# An antibody Fv against a Planctomycetota 8-oxo-dGTP diphosphatase

The binder covers a patch of helices, strands and connecting loops on an 8-oxo-dGTP diphosphatase from Planctomycetota. All structures and outcomes here are model predictions, and experiments might show otherwise.

Target sequence: MPATIAAVAIARTGPSGRPEWLVAQRLPAATFGGFWEWPGGKVEPGESGAQAAARELFEEVGVRVAALDLRPVGTPLHAGPIVLELFWTMAPRDAAPRAIGCAQVRWVQASELVGLTFPPANAPLTERIVALDRLITS

Starting Fv: VH: QVQLQESGPGLVAPSQSLSITCTVSGFSIEYQALNWVRQPPGKGLEWLGMILSNGFTYYNSALKSRLSISKDNSKSQVFLKMNSLHTDDTARYYCARSVFNSLGYWGQGTTLTVSS VL: DIVLTQSPASLSASVGETVTITCRASGNAGGYVAWYQQKQGKSPQLLVYYANRLADGVPSRFSGSGSGTQYSLKINSLQPDDFGSYYCQHTDAVPQTFGGGTKLEIK

Numbering is sequential along each chain. Binder residues are marked heavy or light, and unmarked residues belong to the target. The starting Fv is the first working design.

## The helical face and its neighboring loop

Judged against the working design, heavy N54Q + N101L is predicted to confer greatly diminished binding. No reliable docked structure emerges. Heavy N54 only grazes the target, but heavy N101 lies against T117 and hydrogen-bonds to the F118 backbone. Leucine's side chain cannot make that bond, a plausible cause.

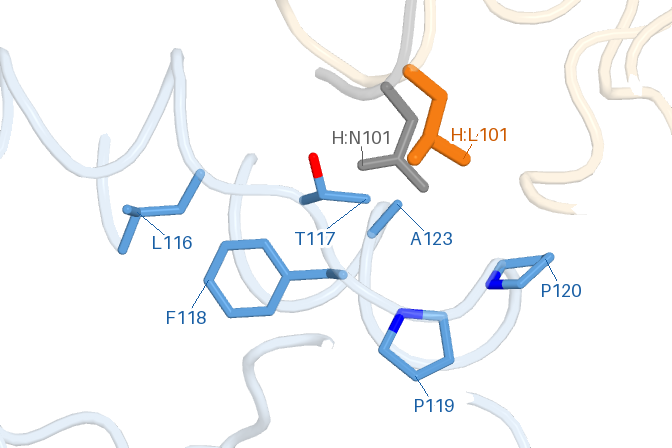
Heavy N101L near T117 and F118, with the old side chain gray, the new one orange and target residues blue. In every panel, a dashed line is a polar contact in that particular model; the text follows the consensus of the predictions, so the two can differ.

Modeling suggests that, upon heavy V99T + light Y50A, the binder loses much of its affinity. Its placement becomes uncertain. Heavy V99 merely brushes V114, whereas light Y50 rests on A123 and bonds to its backbone. Losing that ring and hydroxyl seems the likelier explanation.

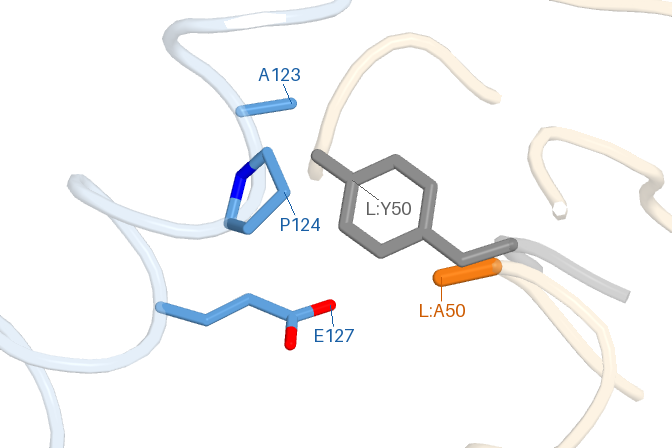
Light Y50A beside A123, P124 and E127.

The predicted interaction between the target and the heavy Y58V + F100V variant suffers severely. Heavy Y58 normally meets F35, while heavy F100 spreads across V114, T126, E127 and V130. The model cannot place this variant reliably, perhaps because valines are too short to replace the rings.

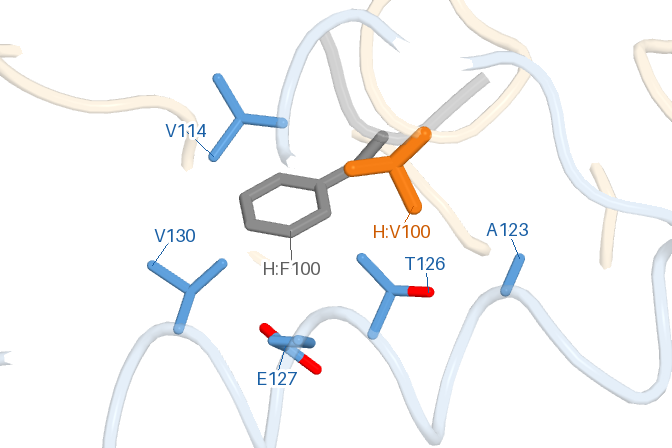
Heavy F100V, laid onto the earlier design's pose, near V114, T126, E127 and V130.

## The W36 strand and the surface around V114

Relative to the working design, heavy Y31N is expected to weaken binding greatly. No dependable complex is found. The tyrosine lies against W36 and R106, and its backbone bonds to W36. Asparagine could keep that bond, so the missing nonpolar bulk probably matters.

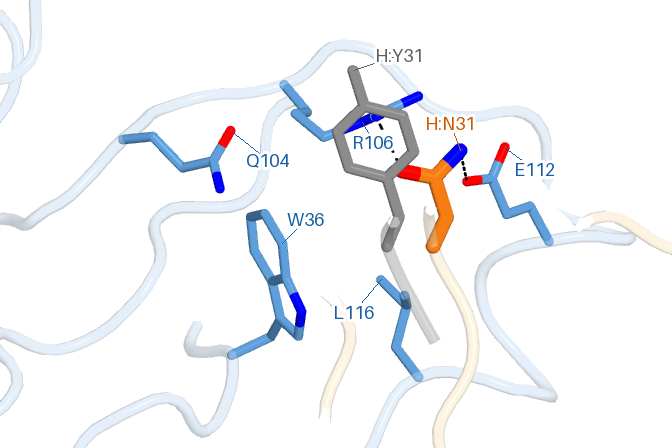
Heavy Y31N beside W36 and R106.

With heavy Q32V + F100L, modeled affinity falls sharply. Again the docking is unresolved. Heavy Q32 had covered G115, and leucine lacks the broad, flat face that heavy F100 presented to V114 and its neighbors. Either change could be responsible.

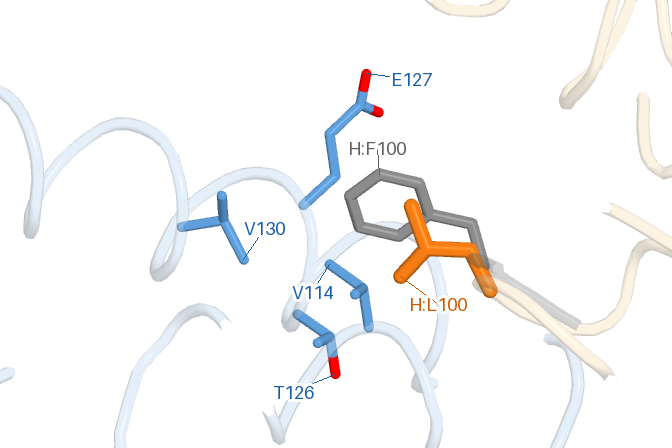
Heavy F100L near V114, T126, E127 and V130.

For the heavy Y31L + F100Y variant, the computed interaction benefits. Heavy L31 keeps the backbone bond to W36 and contacts R106 and E112, suggesting that an aliphatic side chain can serve here. Heavy Y100 preserves the ring and the backbone bond to V114, though contact with V130 lapses. The credit cannot be divided, and both changes enter the working design.

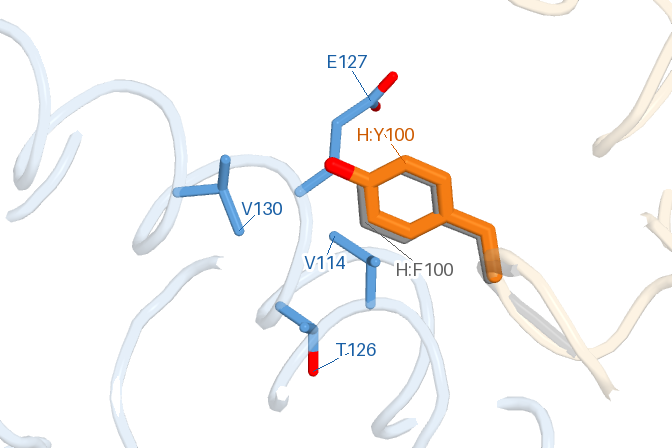
Heavy F100Y against V114, T126 and E127.

Judged against this new working design, heavy S98G confers improved predicted binding. Serine skims V114, G115 and T117, and glycine skims only V114 and G115. The contacts do not explain the gain, although glycine may let the loop settle more comfortably. The change is kept.

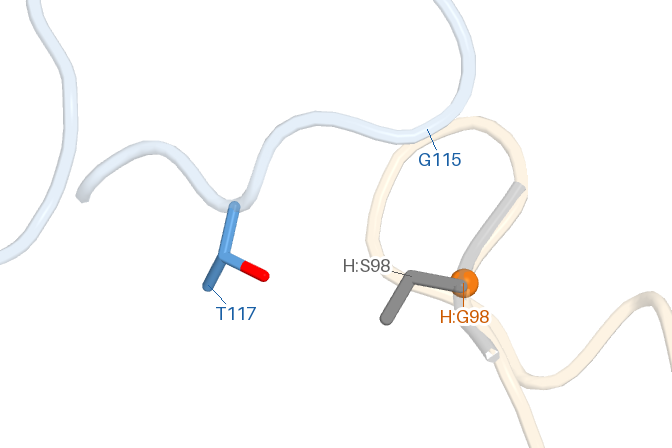
Heavy S98G near G115 and T117.

## The F35 patch and the E127 edge

Modeling suggests that, upon heavy Y58F + R97V, the binder loses affinity. Heavy F58 still meets F35, while heavy V97 gives up arginine's faint contact with V114 and G115. Nearby, heavy Q32 trades a backbone partner, E112, for G115, and heavy N101 leaves A123. These shifts may matter as much as the lost hydroxyl.

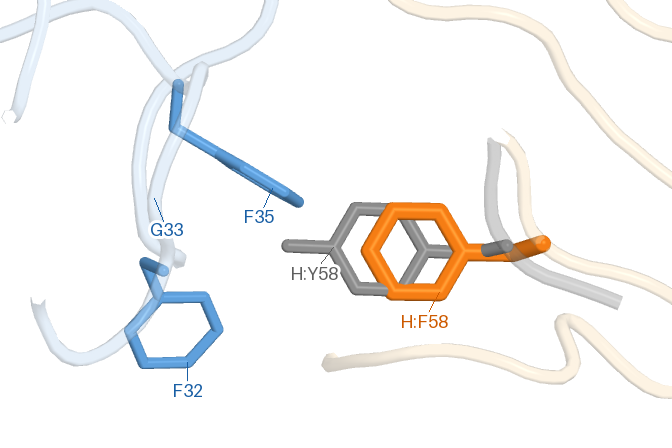
Heavy Y58F beside F32, G33 and F35.

In the heavy F56I + Y100R + light Y49F variant, the predicted interaction suffers badly. Heavy I56 gains contact with P28. Heavy R100 forms a salt bridge with E127, but leaves T126 and approaches the like-charged R134. Light F49, lacking a hydroxyl, loses both its bond and its contact with E127. The new salt bridge apparently cannot repay these costs.

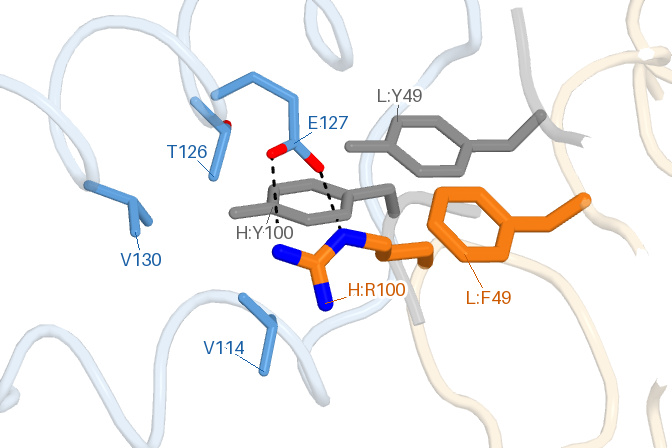
Heavy Y100R and light Y49F near V114, T126 and E127.

Against the working design, heavy L31G + L52T + Y58K is predicted to confer far poorer binding. No trustworthy arrangement results. Together the changes strip nonpolar cover from W36, R106, G34 and F35, which probably need it.

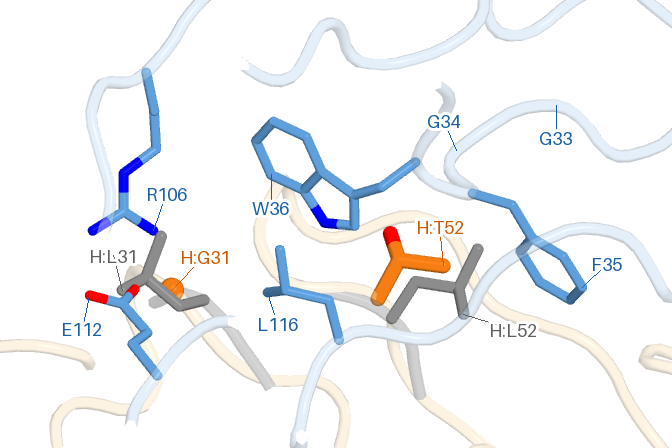
Heavy L31G and L52T near G34, F35, W36 and R106.

## The rim around G115, F35 and Q25

Upon heavy Q32I + light V94L, the model indicates a gain in affinity. Isoleucine stays against G115 but forfeits glutamine's bonds to the E112 and L116 backbones. Light L94 reaches F35, where valine had no lasting target contact. Added nonpolar burial may outweigh the lost bonds, and both changes are carried forward.

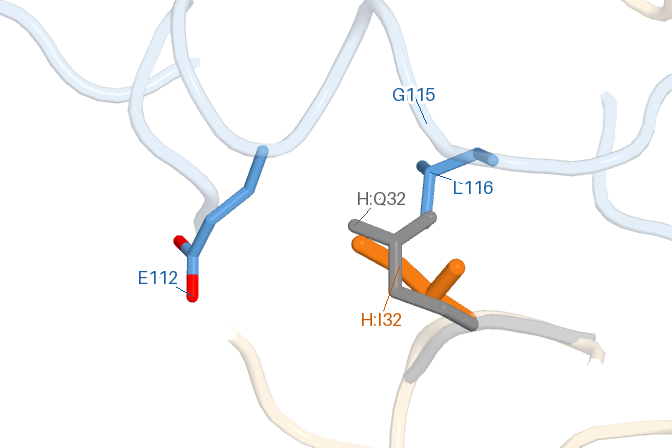
Heavy Q32I beside E112, G115 and L116.

The modeled interaction with the heavy L52V + N54S + light Q96W variant benefits. Heavy V52 still covers G34 and F35, and heavy S54 remains peripheral. Light W96 reaches T117, unlike the glutamine it replaces. Heavy M50 also gains F35, heavy V99 gains V114 and light L94 gains F32, although light D92 leaves P120. A closer overall fit seems likely, and all three changes join the working design.

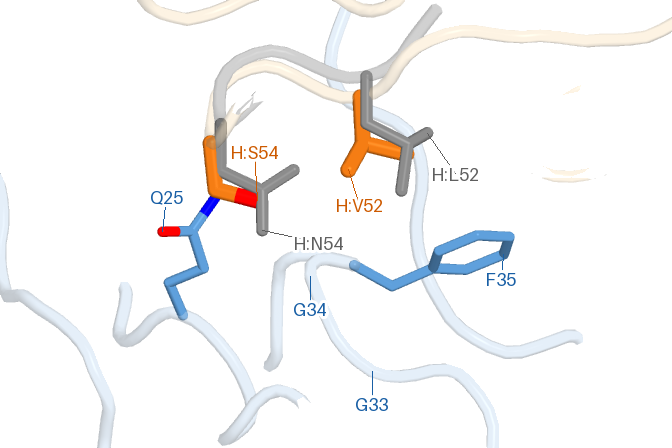
Heavy L52V and N54S near Q25, G34 and F35.

Judged against that design, heavy I32L + V99T confers diminished predicted binding. Leucine still meets G115, but threonine only brushes V114, where valine now sits snugly. A hydroxyl may suit this nonpolar spot poorly, though the change is not tested alone.

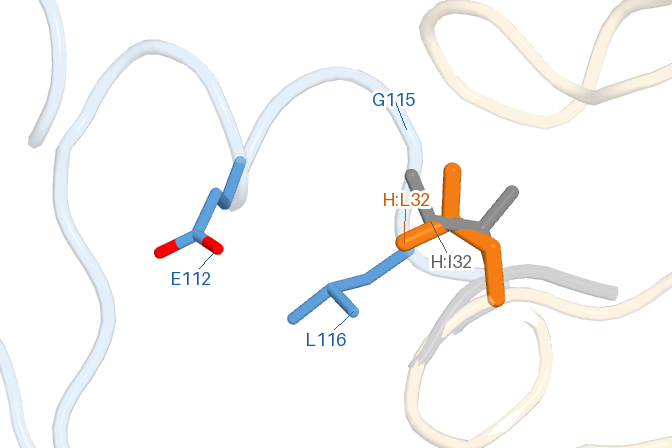
Heavy I32L beside E112, G115 and L116.

Modeling suggests that, upon heavy V52I + light R53Y, the binder loses affinity. Heavy I52 retains G34 and F35, and heavy S53 even gains a bond to W36. Light Y53 still touches E127 but cannot form arginine's salt bridge, the most evident loss.

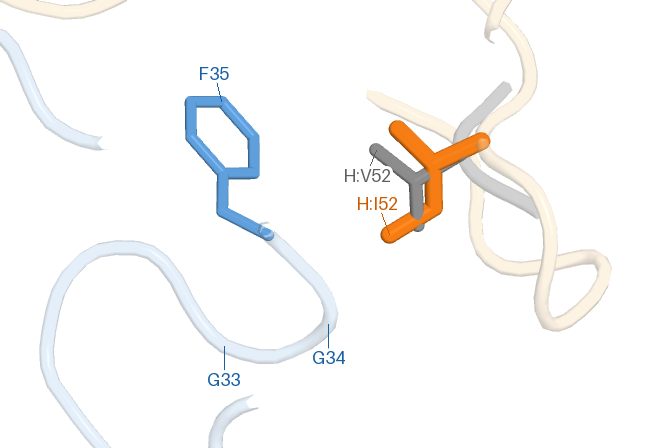
Heavy V52I against G34 and F35.

The computed interaction with the heavy S53Q + S54N + R97W variant suffers greatly. Heavy Q53 exchanges serine's bond to Q25 for one to the G34 backbone, heavy N54 leans on Q25, and heavy W97 settles on G115. Meanwhile heavy I32 loses G115, heavy L31 loses V108 and heavy N101 loses A123. The larger side chains may displace better-fitting neighbors.

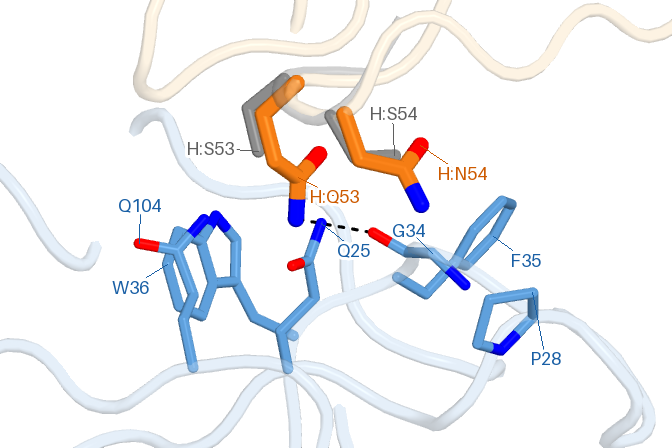
Heavy S53Q and S54N near Q25, G34 and W36.

## The interface as a whole

The best design carries heavy Y31L + Q32I + L52V + N54S + S98G + F100Y and light V94L + Q96W. Its interface is modeled with confidence, and its predicted binding far exceeds that of the starting Fv.

Final Fv: VH: QVQLQESGPGLVAPSQSLSITCTVSGFSIELIALNWVRQPPGKGLEWLGMIVSSGFTYYNSALKSRLSISKDNSKSQVFLKMNSLHTDDTARYYCARGVYNSLGYWGQGTTLTVSS VL: DIVLTQSPASLSASVGETVTITCRASGNAGGYVAWYQQKQGKSPQLLVYYANRLADGVPSRFSGSGSGTQYSLKINSLQPDDFGSYYCQHTDALPWTFGGGTKLEIK

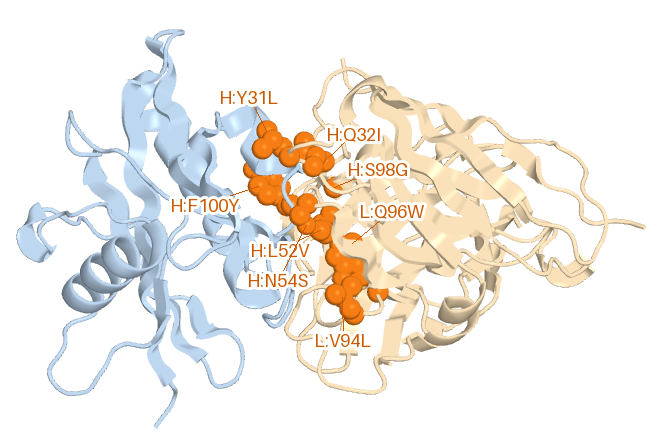
The final complex, with the target pale blue, the binder pale orange and side chains that differ from the start as orange spheres.

Most changes come in groups, so individual preferences are inferences. On the helical face, the predictions favor an aromatic ring at heavy 100, valine at heavy 99 and glycine at heavy 98. They also favor precise polar partners: heavy N101 for the F118 backbone, light Y50 for the A123 backbone, and light Y49 and R53 for E127.

Elsewhere they favor nonpolar cover: leucine at heavy 31 beside W36, isoleucine at heavy 32 over G115, tryptophan at light 96 against T117, and heavy V52, heavy Y58 and light L94 around F35. Small serines suit heavy 53 and 54. The things to avoid are small or polar residues at heavy 31, nonaromatic ones at heavy 100, replacement of heavy Y58 or R97, and loss of the polar groups facing E127.